The binder covered a largely hydrophobic face of a phospholipase D-like domain-containing protein from Bacteroidota. The surface consists of several β-strands, including the N-terminal one, together with a short helix and neighboring loops.

Target sequence: MAKFLNTTGVSYHLEELIKNTKDKLILISPYLQFTDRIKEHLTNLNIQKKDIRIVYRENKLHFEENNWLESQIGIRTSLCKNLHAKCYINENEAIITSMNLYEFSQQNNNEMGVYISKAL

Starting design, a helical minibinder of 93 residues: GPYDFIYELASMTEDEIEEMDDEQLEEWKEKLMKFMNELIEQFKKEGEPAGVIAENEEAVEEVKDLSLDDFRKVLIDLRYGFYYALKYLKENQ

Modelled complex:
């Protein structure tokens, strides 16, 4: 099944995707900035020994995020040179988002997304 | 169907998208808008709330109004997302 998402839909489905991960979670984003809620969800998955992989663009990690991520033993990270897109994947579903359509919009949070799940 | 667009875009390289001329970008903009409208029609058939439908129809207008340079950036972002999503979901089948 495929589903198109606006900004509000992307935010809601992302948190649900992370929370509902059974075995594997892959986060792909050029720039990583985690809310405390997302950090809590990732920490819980890591304690449960789920396979968490994070792919980001060279040296785009903020200092505080880098320190937190290094403290999370077991979370695997990789660099992707020309990474431009955000993609969040677990074993059953994926959310693909674009960069902001208008970088200079009032809130800088205008995103579009596609939700993909395994066929029923 | 809608998966054809996803597969077609994921099979392109970033270099191929960078090299698109204006005519090719317009063609791909029309392809993306068609894909989005097909999904909106599916939402209507599934009984999604009118507010959800309206938000998605607004997103189609946002794509329509993009400059070709901004659309190229959107297309590259979607290409990487579809490529990784298909690769990972395929590996878990």
């Amino acid at each position: 099944m495929a589903k198109f998402l606006n900004t509000t839909g992307v935010s809601y489905h992302l948190e649900e995707l992370i929370k509902n991960t059974k075995d594997k979670l892959i986060l792909i984003s050029p720039y990583l900035q985690f809310t405390d809620r997302i950090k809590e969800h990732l920490t819980n998955l890591n304690i449960q020994k789920k396979d968490i992989r994070i792919v980001y663009r060279e040296n785009k990690l903020h200092f505080e995020e880098n320190n937190w991520l290094e403290s999370q033993i077991g979370i695997r990270t990789s660099l992707c040179k020309n990474l431009h897109a955000k993609c969040y994947i677990n074993e059953n579903e994926a959310i693909i988002t674009s960069m902001n359509l208008y970088e200079f919009s009032q809130q800088n949070n205008n995103e579009m997304g596609v939700y993909i799940s395994k066929a029923l | 169907g809608p998966y054809d667009f996803i597969y077609e875009l994921a099979s392109m390289t970033e270099d191929e998208i960078e090299e698109m001329d204006d005519e090719q970008l317009e063609e791909w903009k029309e392809k993306l808008m068609k894909f989005m409208n097909e999904l909106i029609e599916q939402f209507k058939k599934e009984g999604e709330p009118a507010g959800v439908i309206a938000e998605n129809e607004e997103a189609v207008e946002e794509v329509k109004d993009l400059s070709l340079d901004d659309f190229r950036k959107v297309l590259i972002d979607l290409r990487y997302g579809f490529y990784y999503a298909l690769k990972y979901l395929k590996e878990n089948q």

All structures and affinity changes here are computed predictions, with no binding measurements behind them. Each trial changed binder residues in the parent sequence, the best design up to that point.

## Trial 1: F43Q and E62I

F43Q lay in helix 3 and E62I in helix 4. The starting design could not be placed reliably on the target, so neither old residue had contacts to assign. Predicted affinity rose sharply, and this became the parent sequence. Q43 lay against target F4 and hydrogen-bonded to its backbone, while I62 met target L101 and S105. An amide suits an exposed strand edge and isoleucine suits a leucine neighbor, so either change could have helped.

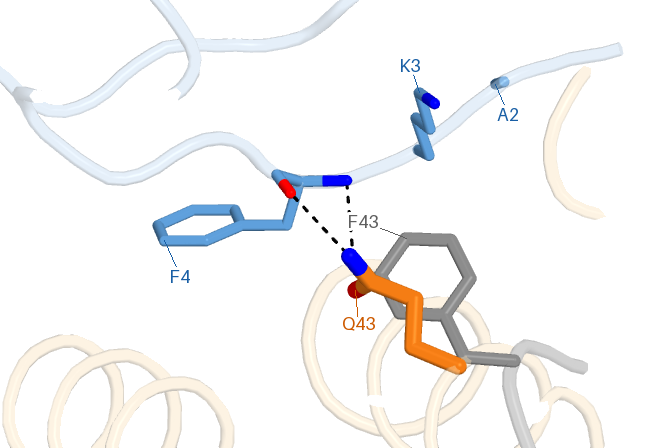
F43Q beside target A2, K3 and F4, with the old side chain gray, the new one orange and target residues blue. Only one of the repeated predictions is pictured each time, with dashes for its possible hydrogen bonds; the description keeps to bonds found in a majority of the models.

## Trial 2: F35L and V52I

F35, in helix 3, had rested on target V114, and V52, in helix 4, had grazed target N6. With F35L and V52I, predicted affinity fell. L35 made no consistent target contact, and I52 remained marginal. Leucine probably lacked the ring's reach, though the changes were not separated.

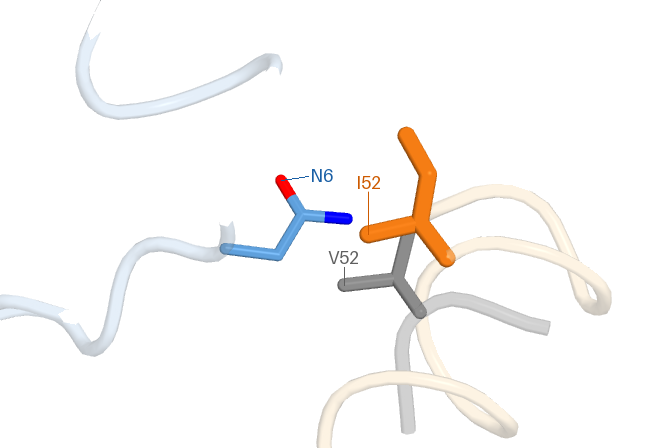
V52I near target N6.

## Trial 3: Q43E and F82H

Q43E altered the amide bonded to target F4, and F82H replaced a helix 5 ring seated on target I96, V114 and I116. The result was a large predicted loss, with no dependable binding mode left. Glutamate cannot donate a hydrogen bond as glutamine can, and histidine is polar for such an aliphatic patch. Either might have been enough.

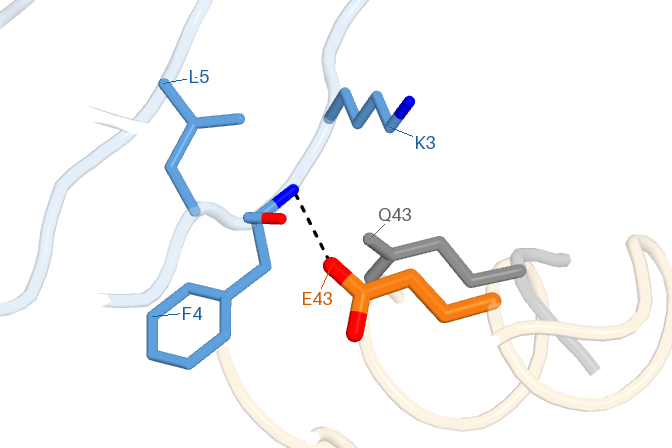
Q43E with target K3, F4 and L5.

## Trial 4: L39V and I62T

L39, in helix 3, had lain along target A2, K3 and F4, and I62 against target L101 and S105. Together, L39V and I62T decreased predicted affinity greatly. V39 kept the same neighbors, but T62 only brushed the target helix. Lost hydrophobic contact at 62 is the visible explanation, although valine may also have fitted or supported its helix less well.

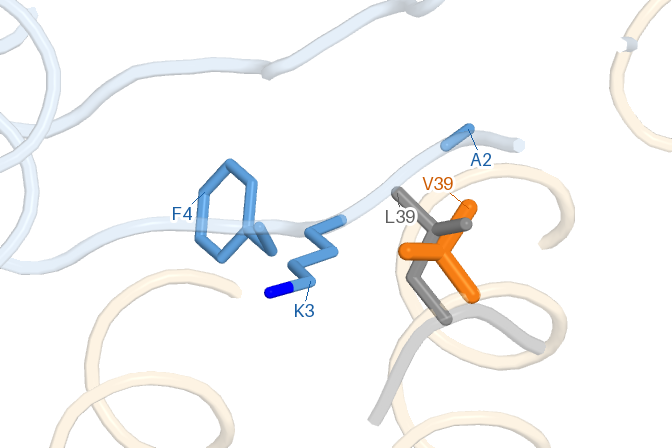
L39V against target A2, K3 and F4.

## Trial 5: Y3E and Q43L

Y3, in helix 1, had touched target M1 and I116 and hydrogen-bonded to the backbone of target M1 and S117. Y3E was paired with Q43L, at the residue bonded to target F4. Predicted affinity fell steeply. E3 and L43 scarcely reached the target, their hydrogen bonds were gone, and binder A59 lost target F4. The hold on the N-terminal strand seems to have loosened in both places.

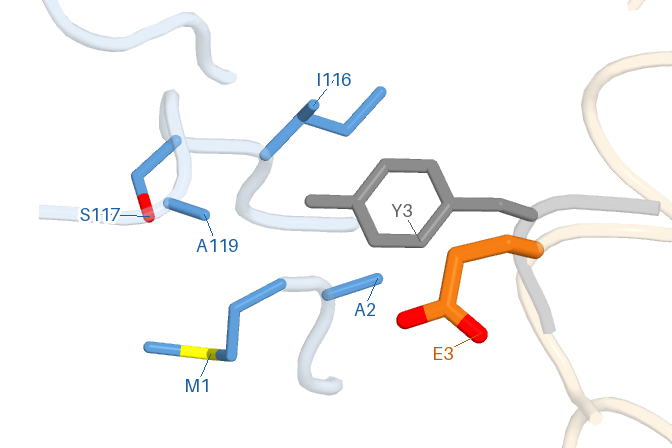
Y3E among target M1, A2, I116, S117 and A119.

## Trial 6: L39I and Y88D

L39I changed the leucine along target A2 to F4, and Y88D replaced a helix 5 ring lying on target I26 and I89. A large predicted loss followed, and the binder no longer had a well-defined position. A short carboxylate is a poor partner for isoleucines, and β-branching at 39 may have disturbed the fit. Both explanations remained open.

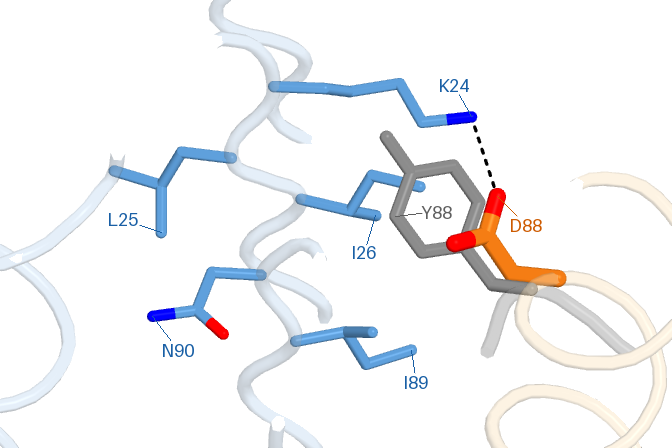
Y88D with target K24, L25, I26, I89 and N90.

## Trial 7: A59W and Y88F

A59, in helix 4, had touched target F4 and M112, while Y88 covered target I26 and I89. A59W with Y88F left predicted affinity about the same, and the parent sequence was retained. W59 additionally reached target L101, S105, Q107, N110 and E111, and F88 added target K24 and N90. There was evidently room at 59, but the contacts do not explain why filling it brought no benefit.

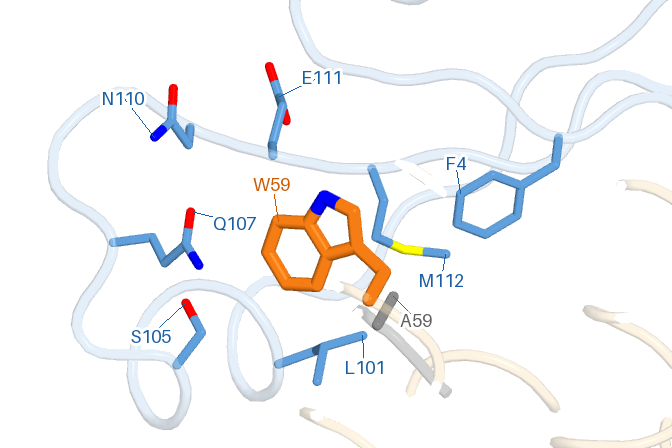
A59W amid target F4, L101, S105, Q107, N110, E111 and M112.

## Trial 8: F35P and A85L

F35P replaced the ring on target V114, and A85L enlarged a helix 5 residue facing target I96. Predicted affinity decreased markedly. The binder shifted: L85 added target A94, but P35 had no lasting contact, binder L39 lost target A2 and F4, and Q43 lost its backbone hydrogen bond. Proline may have distorted helix 3, or leucine may have wedged the surfaces apart.

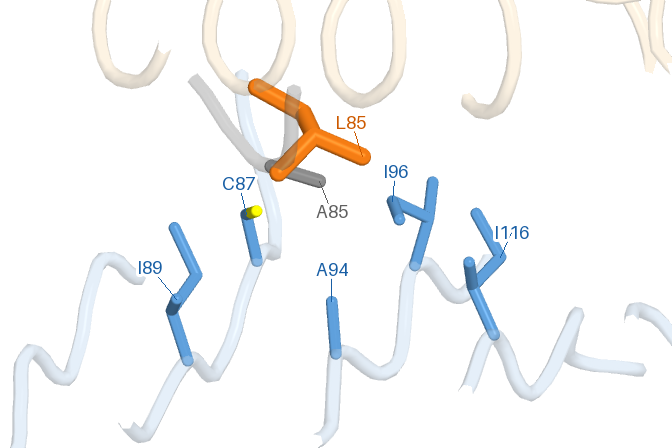
A85L facing target C87, I89, A94, I96 and I116.

## Trial 9: E55T and A85V

E55, in helix 4, had hydrogen-bonded to target N6, and A85 sat against target I96. E55T and A85V gave a large predicted loss. T55 still touched N6 but without the bond. V85 added target I89 and A94, while binder L89 traded target E93 for K118. Both enlargements at 85 had now accompanied losses, suggesting a tight space, though each came with another plausible cause.

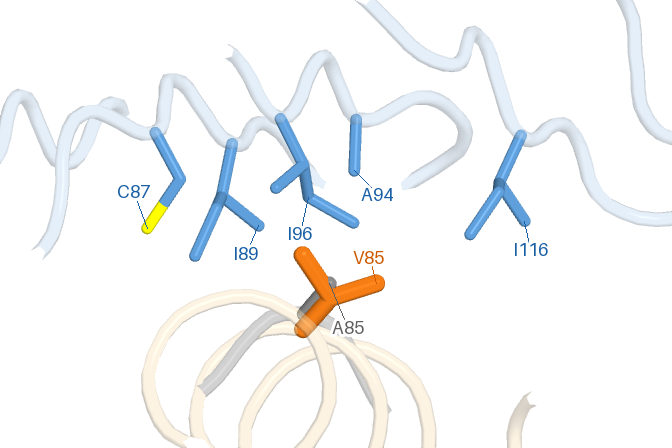
A85V facing target C87, I89, A94, I96 and I116.

## Trial 10: Y3F and D70T

Y3F removed the hydroxyl from the tyrosine bonded to target M1 and S117, and D70T changed a helix 5 residue beside target F104. Predicted affinity held roughly level, so neither was kept. F3 lost the hydrogen bonds but stayed on target M1 and I116, and T70 still met F104, although binder D77 lost its packing against target N100. At position 3, the ring appeared to matter more than the hydroxyl.

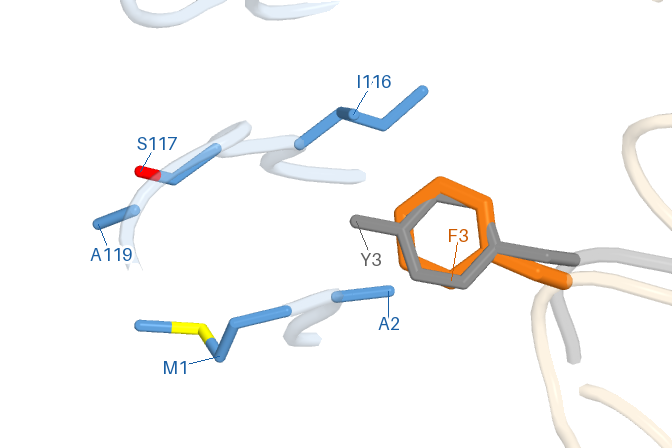
Y3F among target M1, A2, I116, S117 and A119.

## Trial 11: D70N and Y80P

In helix 5, D70 had adjoined target F104 and Y80 had leaned on target H84. After D70N and Y80P, predicted affinity decreased. N70 kept its neighbor, P80 touched target A85 rather than H84, and binder D77 lost its hydrogen bond to the backbone of target N100. Since threonine had been tolerated at 70, a mid-helix proline was the likelier cause.

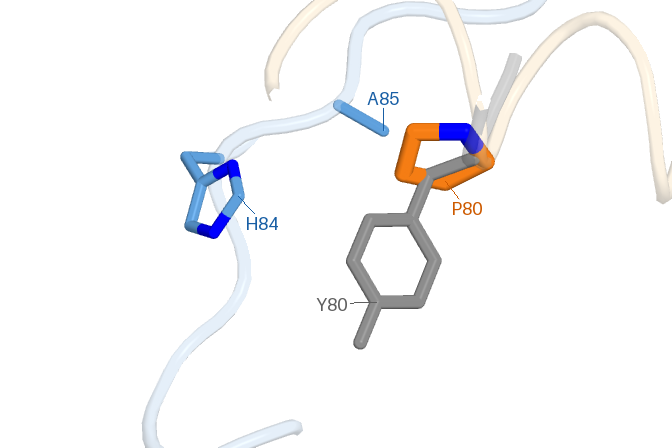
Y80P beside target H84 and A85.

## Trial 12: K73H and L78A

K73H and L78A both fell in helix 5, where K73 had lain against target N100 and L78 had skimmed target I96 and S98. The pair produced a predicted loss. H73 only grazed target F104, and A78 made no persistent contact. Binder V74 and D77 lost interactions with target N100, and I62 left target S105. The shorter side chains may have unsettled the seating against the target helix.

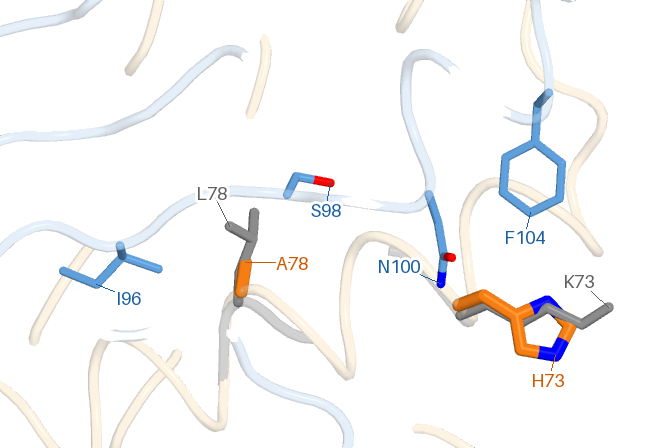
K73H and L78A with target I96, S98, N100 and F104.

## Trial 13: K73R and L89Y

K73R altered the lysine on target N100, and L89Y replaced a leucine near the end of helix 5 that touched target N92 and E93. Predicted affinity fell a long way. Y89 spread over target I89, E91, E93 and K118 and hydrogen-bonded to the backbone of E93 and A94. However, R73 had no stable partner, binder D77 stopped packing against target N100, and binder A85 left target I96. The new bonds may have come at the cost of seating helix 5.

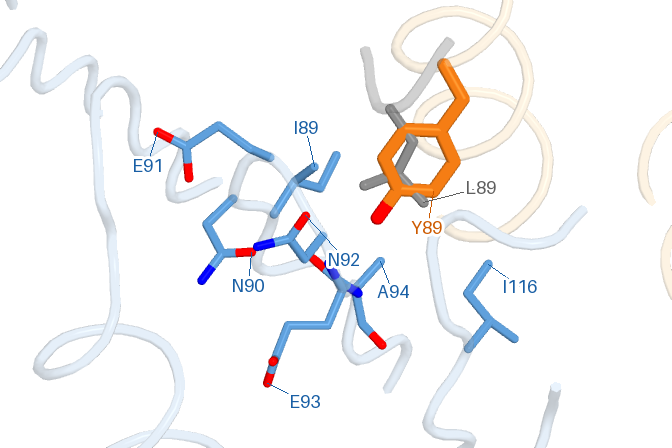
L89Y with target I89, N90, E91, N92, E93, A94 and I116.

## Trial 14: Y3F and N56D

Y3F again changed the tyrosine on target M1 and I116, now alongside N56D, at a helix 4 residue touching target F4. Predicted affinity was essentially unchanged, and the parent sequence stayed. F3 kept those neighbors and added target A2, while D56 still met F4. The tyrosine's hydrogen bonds again looked dispensable, and the similarly shaped aspartate seemed an adequate substitute at 56.

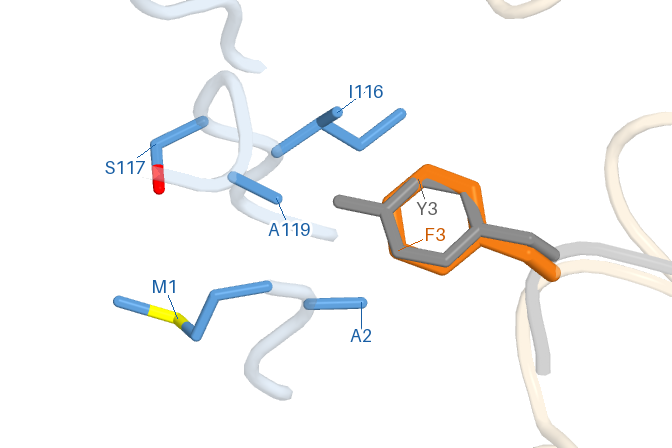
Y3F with target M1, A2, I116, S117 and A119.

## Trial 15: I6W and Q93G

I6, in helix 1, had contacted target I116, and the binder's terminal Q93 had rested on target K118. I6W and Q93G brought a steep fall in predicted affinity. W6 met target A2 instead, binder Y3 lost its packing on target M1, and G93 hardly reached K118. Tryptophan was probably too bulky for this corner, though the lost glutamine may have contributed.

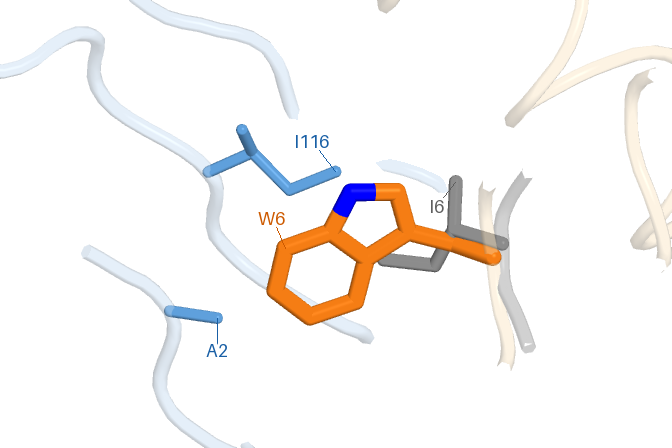
I6W near target A2 and I116.

## Trial 16: N56L and A59M

N56L and A59M lay a turn apart in helix 4, where both old residues had touched target F4 and A59 had also met target M112. Predicted affinity increased, and this became the parent sequence. L56 extended along target F4, L5 and N6, M59 reached target L101, S105 and M112, and binder I40 gained contact with F4. Flexible nonpolar side chains plausibly filled the space between strand and helix, but neither change was tested alone.

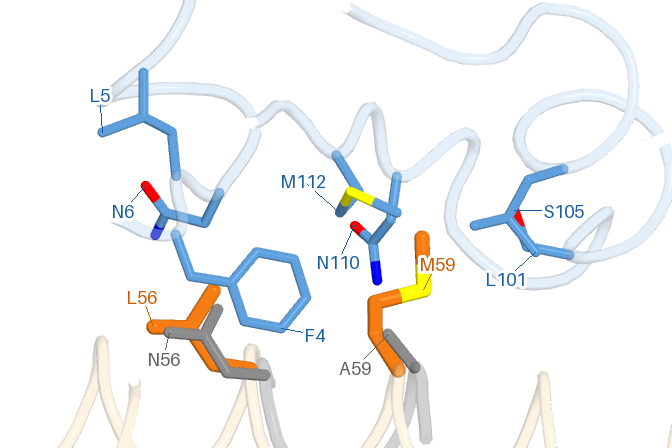
A59M and N56L with target F4, L5, N6, L101, S105, N110 and M112.

## Trial 17: K73M and Y88E

In the new parent sequence, K73 still touched target N100, and Y88 target I26 and I89. K73M with Y88E made little difference to predicted affinity and was not carried forward. M73 kept N100 and added target F104, suggesting that an unbranched chain mattered more than charge. E88 retained both isoleucines and formed a salt bridge with target K24, so an acid was tolerable here, perhaps because glutamate reaches farther than aspartate.

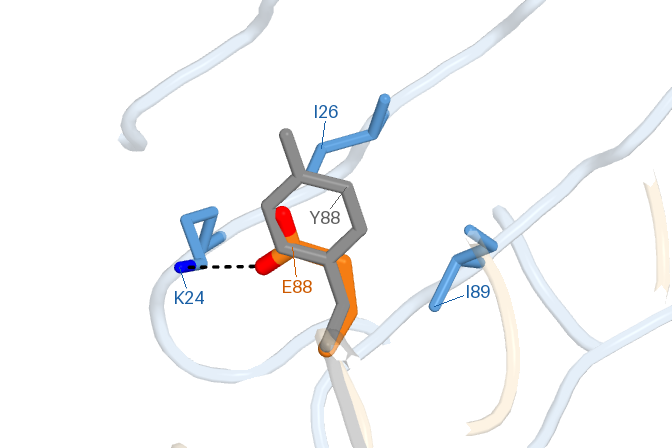
Y88E with target K24, I26 and I89.

## Trial 18: Y3F and F82R

Y3F, at the ring on target M1 and I116, was combined with F82R, at the ring on target I96, V114 and I116. There was a large predicted loss. F3 kept its packing, but R82 retained only I96, and binder A85 and L89 lost contacts. A new salt bridge from binder E48 to target K3 did not compensate. With Y3F tolerated twice before, the charge in this hydrophobic patch was very probably responsible.

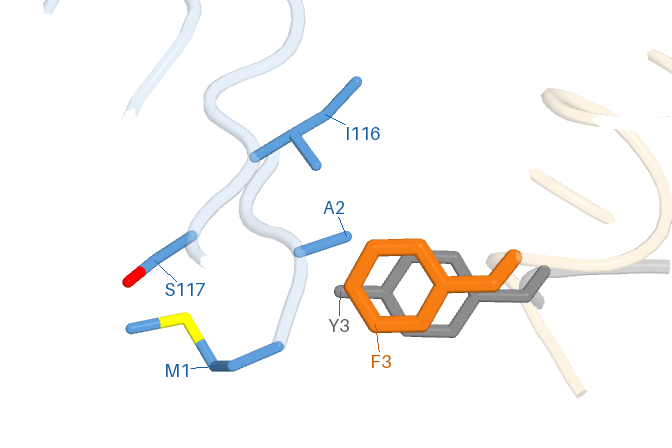
Y3F beside target M1, A2, I116 and S117.

## Trial 19: E58Q and E91L

E58, in helix 4, had just brushed target Q107 and N108, and binder E91, in helix 5, had no regular target partner. With E58Q and E91L, predicted affinity stayed about level, and the parent sequence stood. Q58 remained marginal, while L91 reached target K118. Both positions probably lay too far toward the rim to matter much.

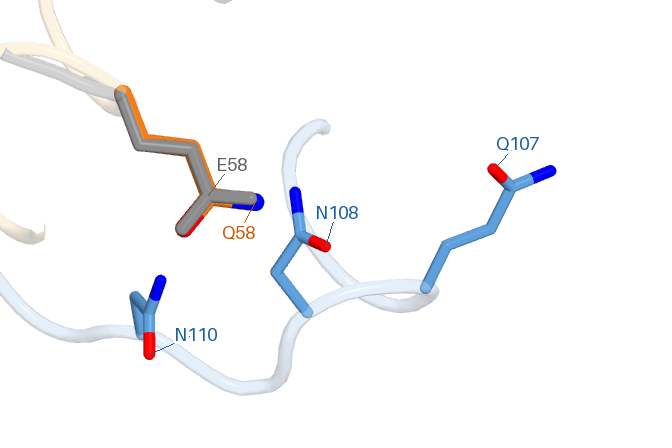
E58Q near target Q107, N108 and N110.

## The final design

The best design came from trial 16 and carried F43Q, E62I, N56L and A59M. Its interface was modelled with confidence, and its predicted affinity was far above that of the start.

Final sequence: GPYDFIYELASMTEDEIEEMDDEQLEEWKEKLMKFMNELIEQQKKEGEPAGVIAELEEMVEIVKDLSLDDFRKVLIDLRYGFYYALKYLKENQ

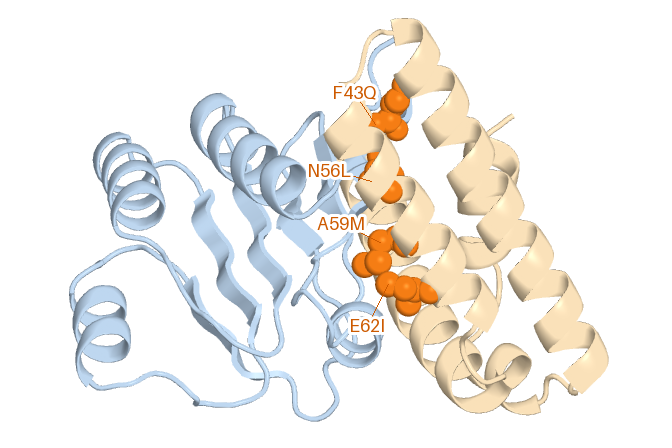
The whole final complex, with the target pale blue, the binder pale orange and side chains that differ from the start as orange spheres.

## What the predictions favor

Because changes came in pairs, most single-position preferences are inferences. On the target's N-terminal strand, the predictions favor surrounding F4 with nonpolar side chains, binder M36, L39, I40 and L56, while Q43 bonds to its backbone and E55 to target N6. Against the target helix, they favor M59 and I62, with V74 and the hydrogen-bonding D77 near target N100, and lysine or methionine at 73.

On the hydrophobic strands around target I96, V114 and I116, the clearest preference is for phenylalanine at binder position 82. The models also favor F35, I6, a small residue at 85 and an aromatic ring at 3, with or without its hydroxyl. Position 88 accepted tyrosine, phenylalanine or glutamate.

The predictions argue against polar or charged residues at 82, prolines within the contacting helices, β-branched residues at 39, and extra bulk at 6, 85 or 89. Added contacts and salt bridges offered no predicted benefit when the main hydrophobic packing was disturbed.